The target is deoxyuridine 5'-triphosphate nucleotidohydrolase from Clostridium kluyveri.

Target sequence: MELLVKRINKEAILPFYAHEGDAGLDLFSVEEVLIKPMERKLIATGIKIQLPPNTEGQVRPRSGLALAHGITLLNSPGTIDEGYRGEIKVLMINLGQEGFLIKKGMKIAQMVIKPIEQVLIKEVVELKDTERGEGGFGSTGTM

Starting minibinder sequence: GEEEAMKRVLGKVFFKVFKRIENDEQLAKLNEVLFAYLEYGMGSKEFKEAFRKNFPEDFKEYEKEMKELKARLAAQ

Modelled complex:
Amino acid sequence: MELLVKRINKEAILPFYAHEGDAGLDLFSVEEVLIKPMERKLIATGIKIQLPPNTEGQVRPRSGLALAHGITLLNSPGTIDEGYRGEIKVLMINLGQEGFLIKKGMKIAQMVIKPIEQVLIKEVVELKDTERGEGGFGSTGTM
Amino acid sequence: GEEEAMKRVLGKVFFKVFKRIENDEQLAKLNEVLFAYLEYGMGSKEFKEAFRKNFPEDFKEYEKEMKELKARLAAQ
């Protein structure tokens, strides 16, 4: 299966897997933006994508950037729907004590392509009983 | 000013929480609190309730540090 990618900025870097077997594609900034402490910024990647059928894209923080500088993503664990054709943008927040400069070409996030299930909705009067029943959080059956 | 100092306390506490995040559920809880901060502000009931609900021990630390900060600034 293929991820289709359109660059809408000549400086955009195409997503790729940095290492064989990686679950996520690297995403790169196309812009230079200073993010002040406790400030959010929407960072452009300069790309649009077309996901394979029956898949979603999940944008996740980049661990090194996040842990070292306190930069995290507000749209994680967000979902990019199969039908989305807008530019991929990353909503970042700086939890650190100093400003952090996002540079052009900087790796800012990763995107995982995952299969999705779409179901038909069927309303019923009654649901089948289970050992969990109406048990909420902390109630997990292994039967 | 006072607001900037308060944001630094909040950021420090949030960064400590963030360093402990191990899974998507914990990340979603942190992001709920972050969105409440961004939408309603530090002084809001909505922010405080979201923070207390998701990270009660860190909320206690946050409130303690905010009280200490305000006391220090009042003594200037």

All the structures and binding effects described here are computed predictions rather than measurements.

Round 1: what happens when the starting binder takes the edits Lys7 to Ile and Phe35 to Met?

Result: Predicted affinity is about the same, so the starting design remains the incumbent, the best so far. Ile7 rests against target Met38, which the lysine only grazes, and Met35 takes over the phenylalanine's contact with target Leu74. That contact does not appear to need an aromatic ring.

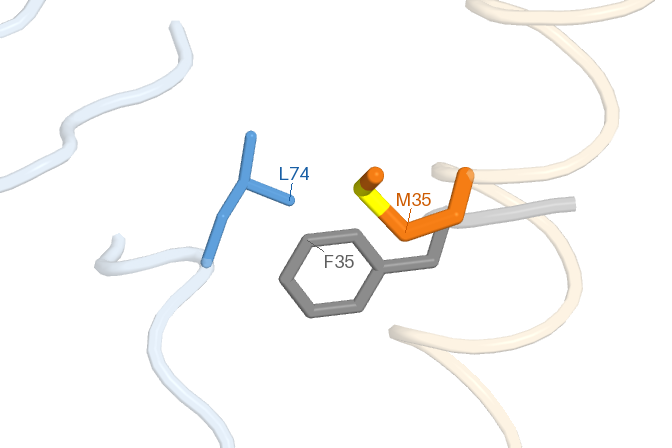
Phe35 to Met beside target Leu74, with the old side chain gray, the new one orange and the target blue. In every panel, a dashed line is a polar contact in that particular model; some don't hold up in repeat predictions, and the text doesn't count them.

Round 2: how does the binder fare with Phe18 to Leu and Leu30 to Glu?

Result: Predicted affinity falls sharply. In the incumbent, Phe18 lies against target Ala66, Thr72 and Leu95, while Leu30 just reaches that same Leu95. The variant cannot be placed reliably. A charge beside a nonpolar patch may be costly, but this round does not separate the edits.

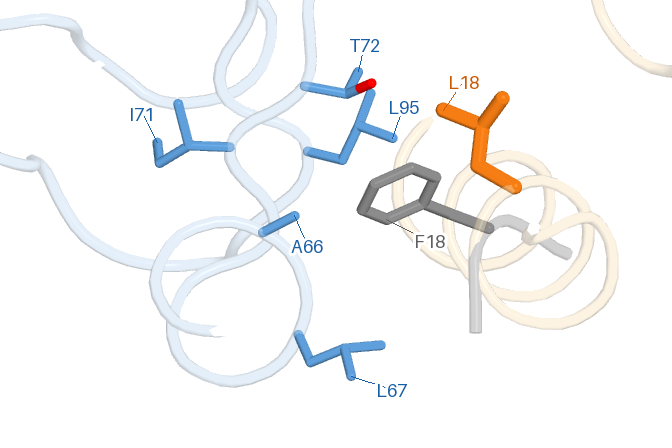
Phe18 to Leu, laid onto the earlier design's pose, near target Ala66, Thr72 and Leu95.

Round 3: what about Arg8 to Tyr with Phe18 to Glu?

Result: The pair is predicted to destabilize the complex. The incumbent's Arg8 hydrogen bonds with target Gln97, and the variant has no dependable pose to show what survives. Glutamate at 18 plausibly suits the largely nonpolar surface beneath it poorly, though either edit could be responsible.

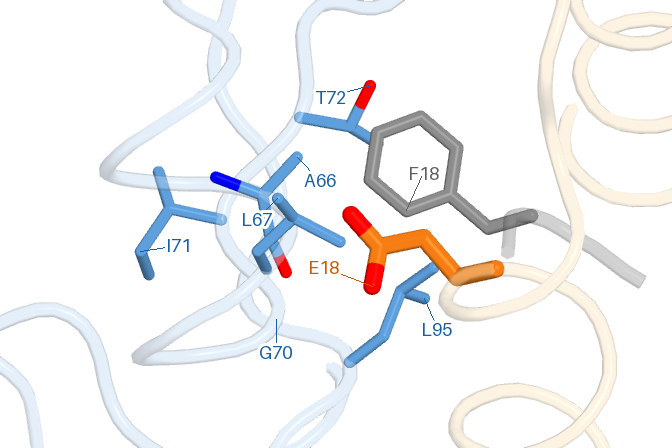
Phe18 to Glu among target Ala66, Gly70, Thr72 and Leu95.

Round 4: what does Phe18 to Ile do alone?

Result: Predicted affinity decreases. Isoleucine is still hydrophobic, yet the binder's placement becomes uncertain. The patch around target Ala66 and Thr72 may be sensitive to shape, and isoleucine branches right beside the backbone, which limits how it can sit in a helix.

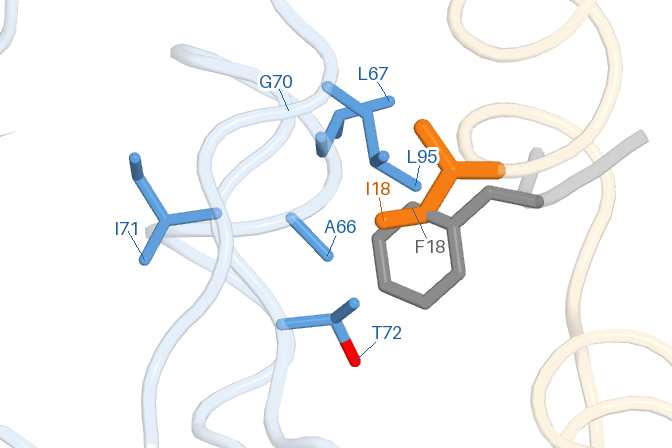
Phe18 to Ile facing target Ala66, Thr72 and Leu95.

Round 5: what follows from Leu27 to Met and Leu38 to Ala, both in the second helix?

Result: Predicted affinity rises, and both edits enter the incumbent. Leu27 sits against target Pro61 and Ser76, whereas Met27 only brushes target Thr72 and Ser76. Ala38 keeps target Arg40 and Leu74 but gives up Ile93. Binder Tyr37 now meets that isoleucine and hydrogen bonds to the backbone of target Met38.

Elsewhere, binder Lys12 reaches target Gln97, and binder Asn31 loses its bond to target Leu73. A smaller residue at 38 may let Tyr37 settle in, but neither edit can take sole credit.

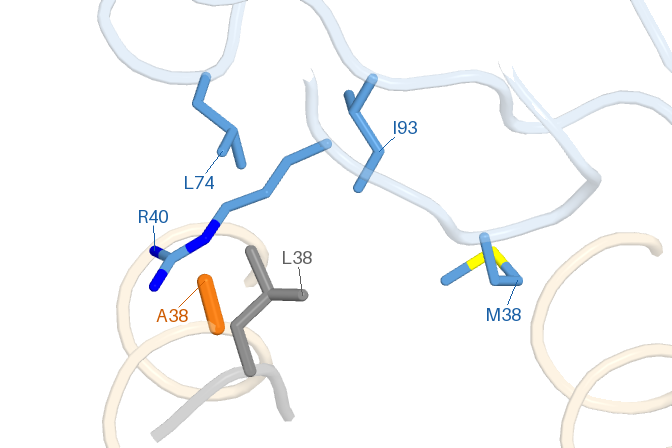
Leu38 to Ala with target Met38, Arg40, Leu74 and Ile93.

Round 6: how do Lys7 to Phe and Phe15 to Ser compare with this incumbent?

Result: They are predicted to destabilize the complex severely. Lys7 normally touches target Met38, and Phe15 covers target His69 and Gly70. Serine is probably too small to replace that ring, although paired edits and an unresolved pose leave the cause open.

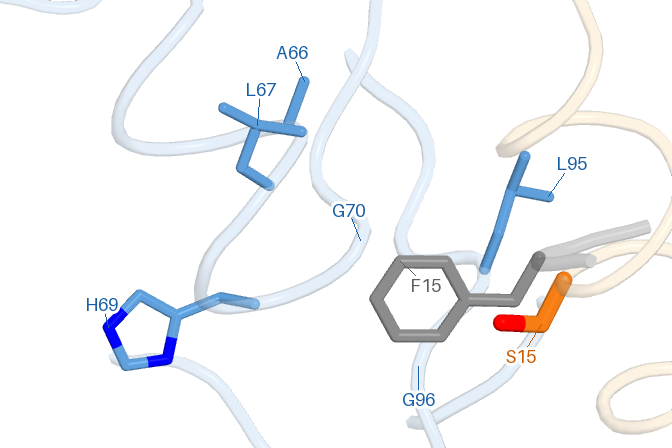
Phe15 to Ser near target His69, Gly70 and Leu95.

Round 7: what is the effect of Tyr37 to Glu?

Result: Predicted affinity falls steeply. Tyr37 offers both a hydrogen bond to the target backbone and a ring against target Met38 and Ile93. The variant finds no convincing position, which suggests that a shorter, charged side chain cannot do those jobs.

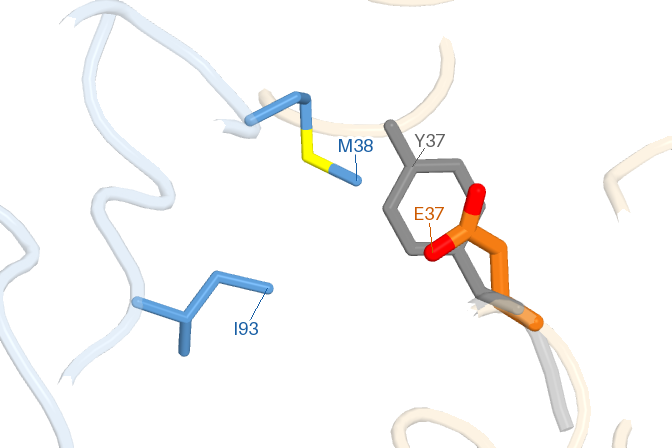
Tyr37 to Glu beside target Met38 and Ile93.

Round 8: where do Phe15 to Asn and Leu34 to Ala lead?

Result: There is a large decrease in predicted affinity. The edits remove the ring over target His69 and Gly70 and trim the side chain touching target Ile93. Losing nonpolar surface from both helices at once may be why no clear binding arrangement emerges.

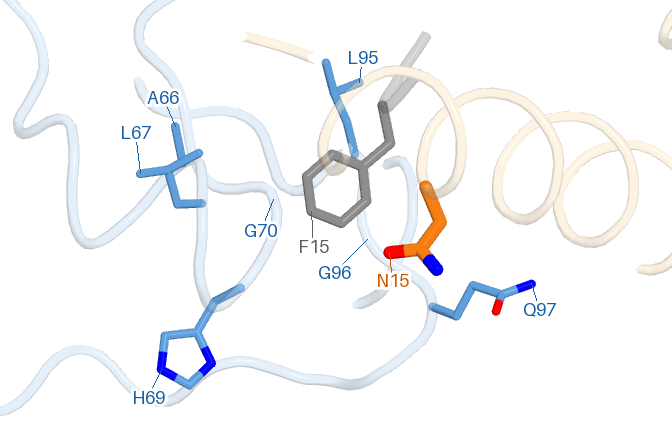
Phe15 to Asn near target His69, Gly70 and Gly96.

Round 9: what comes of Phe18 to Tyr with Phe35 to Ile?

Result: Predicted affinity holds roughly level, and the incumbent stays. Tyr18 keeps the contacts with target Ala66, Thr72 and Leu95 and adds a hydrogen bond to that threonine. Position 35 remains marginal, and binder Lys12 loses target Gln97. The new bond may only repay the cost of taking a hydroxyl out of water.

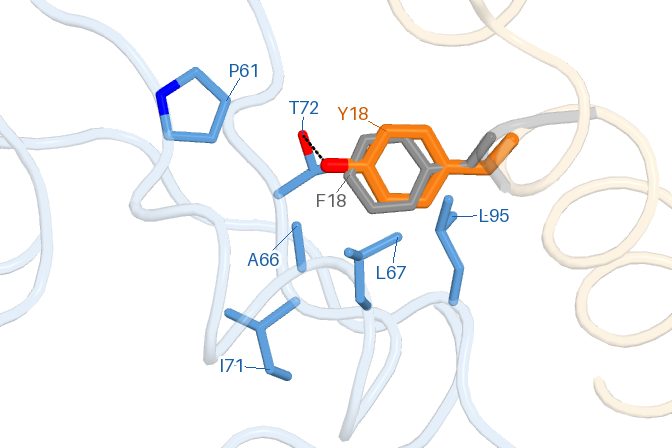
Phe18 to Tyr with target Ala66, Thr72 and Leu95.

Round 10: how does the complex respond to Leu34 to Trp?

Result: The edit is predicted to destabilize it greatly. Leu34 nestles against target Ile93, and with tryptophan the binder has no trustworthy placement. The likeliest reading is that the bulky indole lacks room.

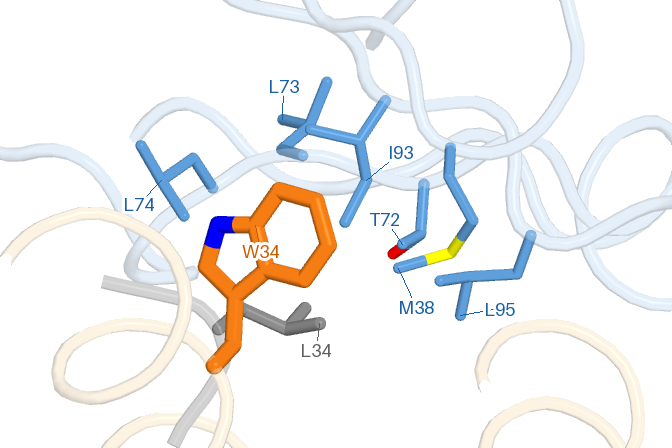
Leu34 to Trp among target Leu74, Ile93 and Leu95.

Round 11: what about Phe14 to Tyr together with Asn31 to Phe?

Result: Predicted affinity falls a long way. Phe14 lies on target Met38 and Leu95, while Asn31 hydrogen bonds to the backbone of target Ser76. A phenylalanine side chain cannot make that bond, and a hydroxyl at 14 may suit its greasy neighbors poorly. The pose is too uncertain to say which matters.

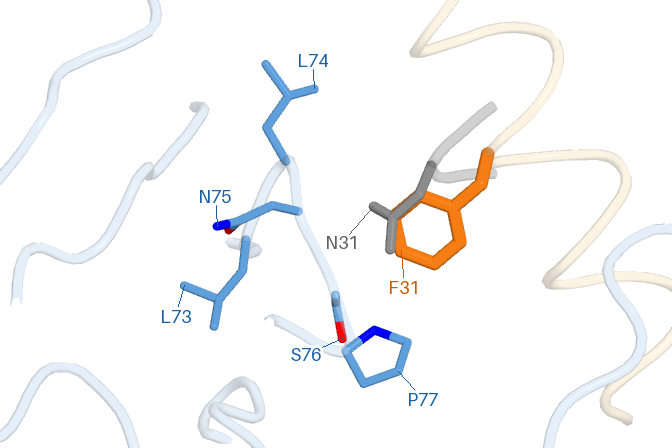
Asn31 to Phe beside target Leu73, Leu74, Asn75 and Ser76.

Round 12: what does Phe14 to Leu do?

Result: It is predicted to stabilize the complex and is carried forward. Leu14 keeps target Leu95 but lets go of target Met38, and binder Lys12 leaves target Gln97. Leucine may fit more comfortably, but the contacts do not explain the gain.

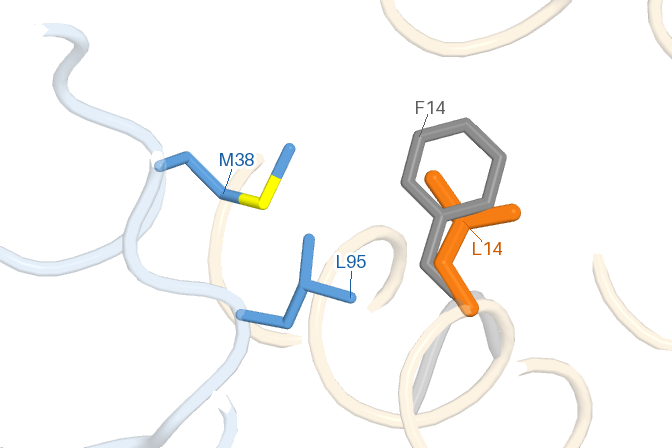
Phe14 to Leu with target Met38 and Leu95.

Round 13: how does Tyr37 to Trp fare?

Result: Predicted affinity decreases. Trp37 still covers target Met38 and Ile93, but the hydrogen bond to the Met38 backbone disappears. Binder Ala38 also loses target Leu74, while binder Arg8 picks up target Pro37. An aromatic ring seems to supply only part of what tyrosine offers.

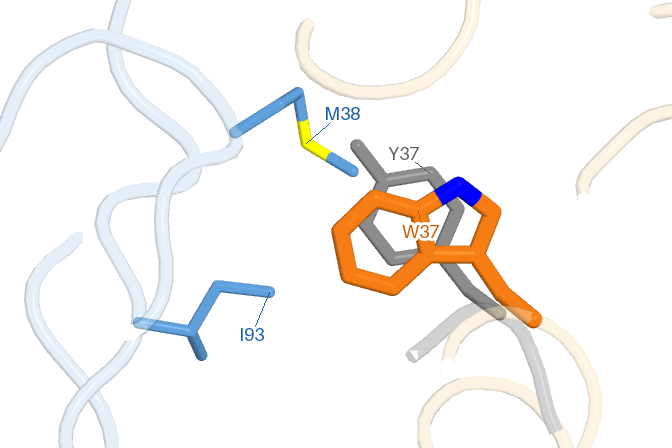
Tyr37 to Trp against target Met38 and Ile93.

Round 14: and Tyr37 to Ala?

Result: Predicted affinity falls far below the incumbent's. Ala37 makes no lasting contact with the target, and neighboring Ala38 loses both its backbone hydrogen bond to target Arg40 and its contact with target Leu74. Tyrosine apparently anchors this stretch of the helix.

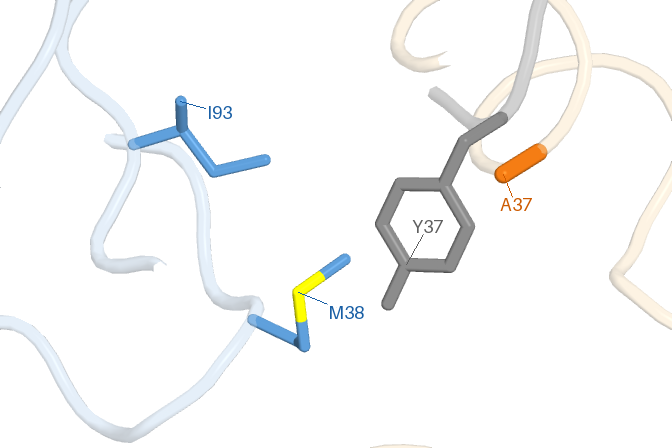
Tyr37 to Ala near target Met38 and Ile93.

Round 15: what happens with Lys7 to Trp and Leu34 to Ser?

Result: The edits are predicted to destabilize the complex strongly. In the incumbent, Lys7 touches target Met38 and Leu34 meets target Leu74 and Ile93. The variant's pose is unresolved. A small polar serine would probably leave that hydrophobic surface poorly covered, though tryptophan may contribute too.

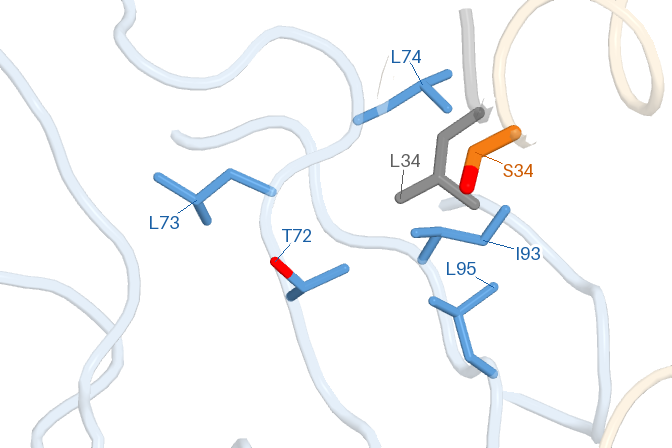
Leu34 to Ser facing target Leu74, Ile93 and Leu95.

Round 16: what do Phe15 to Tyr and Asp24 to Gln bring?

Result: Predicted affinity falls. Tyr15 hydrogen bonds to the backbone of target Leu67 and Gly70 but loses the ring's contacts with target His69 and Leu95. Gln24 gives up the aspartate's salt bridge to target Arg60 and merely skims target Pro77. The new bonds seem not to cover the combined losses.

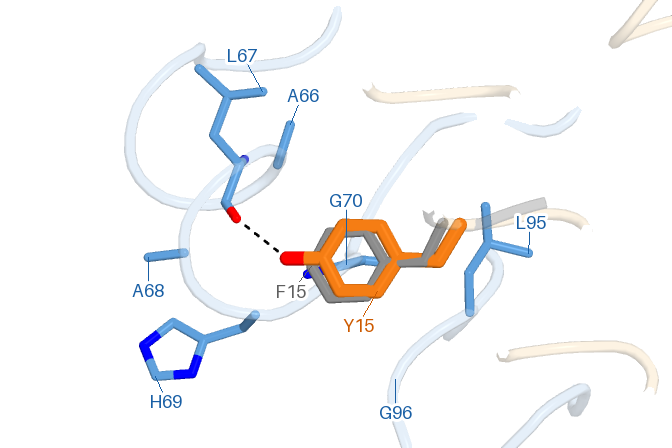
Phe15 to Tyr among target Leu67, His69, Gly70 and Leu95.

Round 17: what does Phe18 to Leu do by itself?

Result: Predicted affinity increases, making this variant the incumbent. Leu18 keeps target Thr72 and Leu95 and adds Ala66 and Gly70, suggesting a closer fit. This casts suspicion on Leu30 to Glu in round 2, although the binder has also changed elsewhere since then.

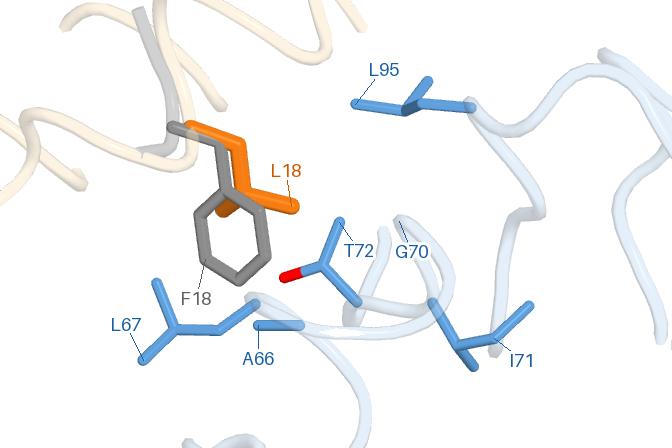
Phe18 to Leu with target Ala66, Gly70, Thr72 and Leu95.

Round 18: how does Arg8 to Lys compare?

Result: Predicted affinity is essentially unchanged, so Arg8 stays. Lysine preserves the hydrogen bonding and packing with target Gln97 and also touches target Pro37. Part of that bonding uses the binder's backbone, which may help a similar side chain substitute.

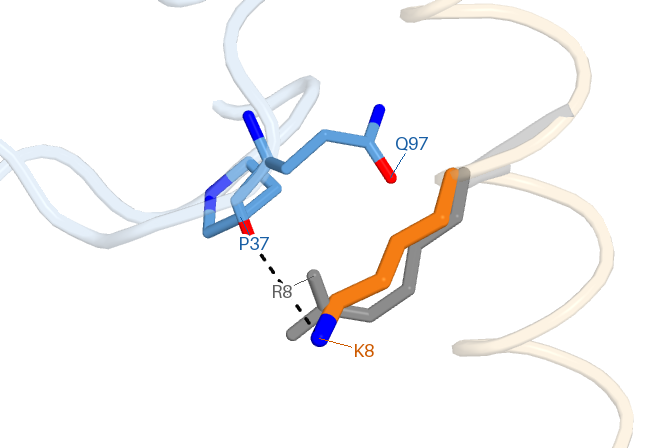
Arg8 to Lys beside target Pro37 and Gln97.

Round 19: what is the effect of Met27 to Gln?

Result: Predicted affinity stays about where it is, and Met27 is retained. Methionine leans on target Ser76, while glutamine makes only glancing contact with target Pro61, Thr72 and Ser76. This position appears to tolerate a polar side chain of similar length.

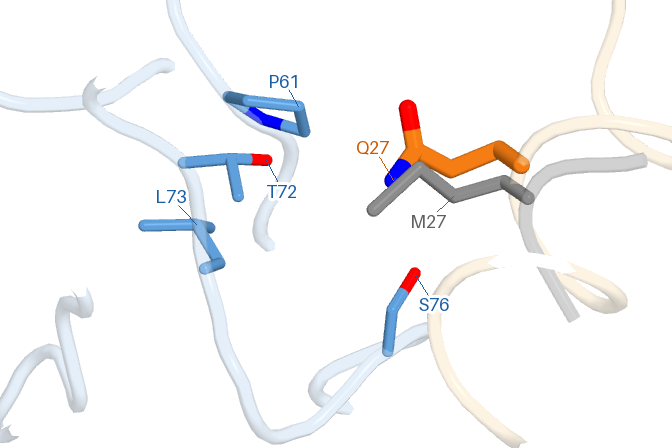
Met27 to Gln near target Pro61, Thr72 and Ser76.

The best design of the series is the round 17 variant, carrying Phe14 to Leu, Phe18 to Leu, Leu27 to Met and Leu38 to Ala. Its predicted affinity is far above that of the start, and its interface is modelled with confidence.

Final sequence: GEEEAMKRVLGKVLFKVLKRIENDEQMAKLNEVLFAYAEYGMGSKEFKEAFRKNFPEDFKEYEKEMKELKARLAAQ

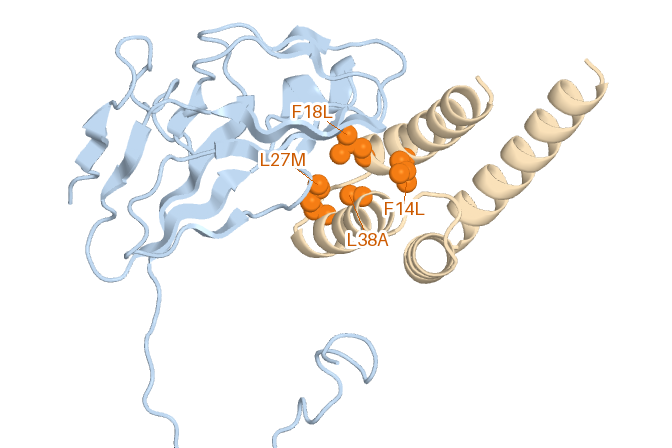
The final complex, with the target pale blue, the binder pale orange and side chains that differ from the start as orange spheres.

For this target, the predictions favor a closely fitted hydrophobic face around its Leu95 and Ile93. On the binder, that means leucine rather than phenylalanine at 14 and 18, and leucine at 34. Phenylalanine looks best at 15, though its replacements all come paired with other edits. Alanine at 38 is favored in company with methionine at 27.

Around that face, the predictions favor Tyr37, which combines ring packing with a bond to the backbone of target Met38. Less directly, they support Asn31 against the backbone of target Leu73, Leu74 and Ser76, Asp24 opposite target Arg60, and arginine or lysine at 8 beside target Gln97. Binder positions 7, 27 and 35 allow some variation. The predictions argue against replacing Tyr37, placing tryptophan at 34 or isoleucine at 18 and, more tentatively, putting small or polar residues at 15 and 34 or glutamate at 18 and 30.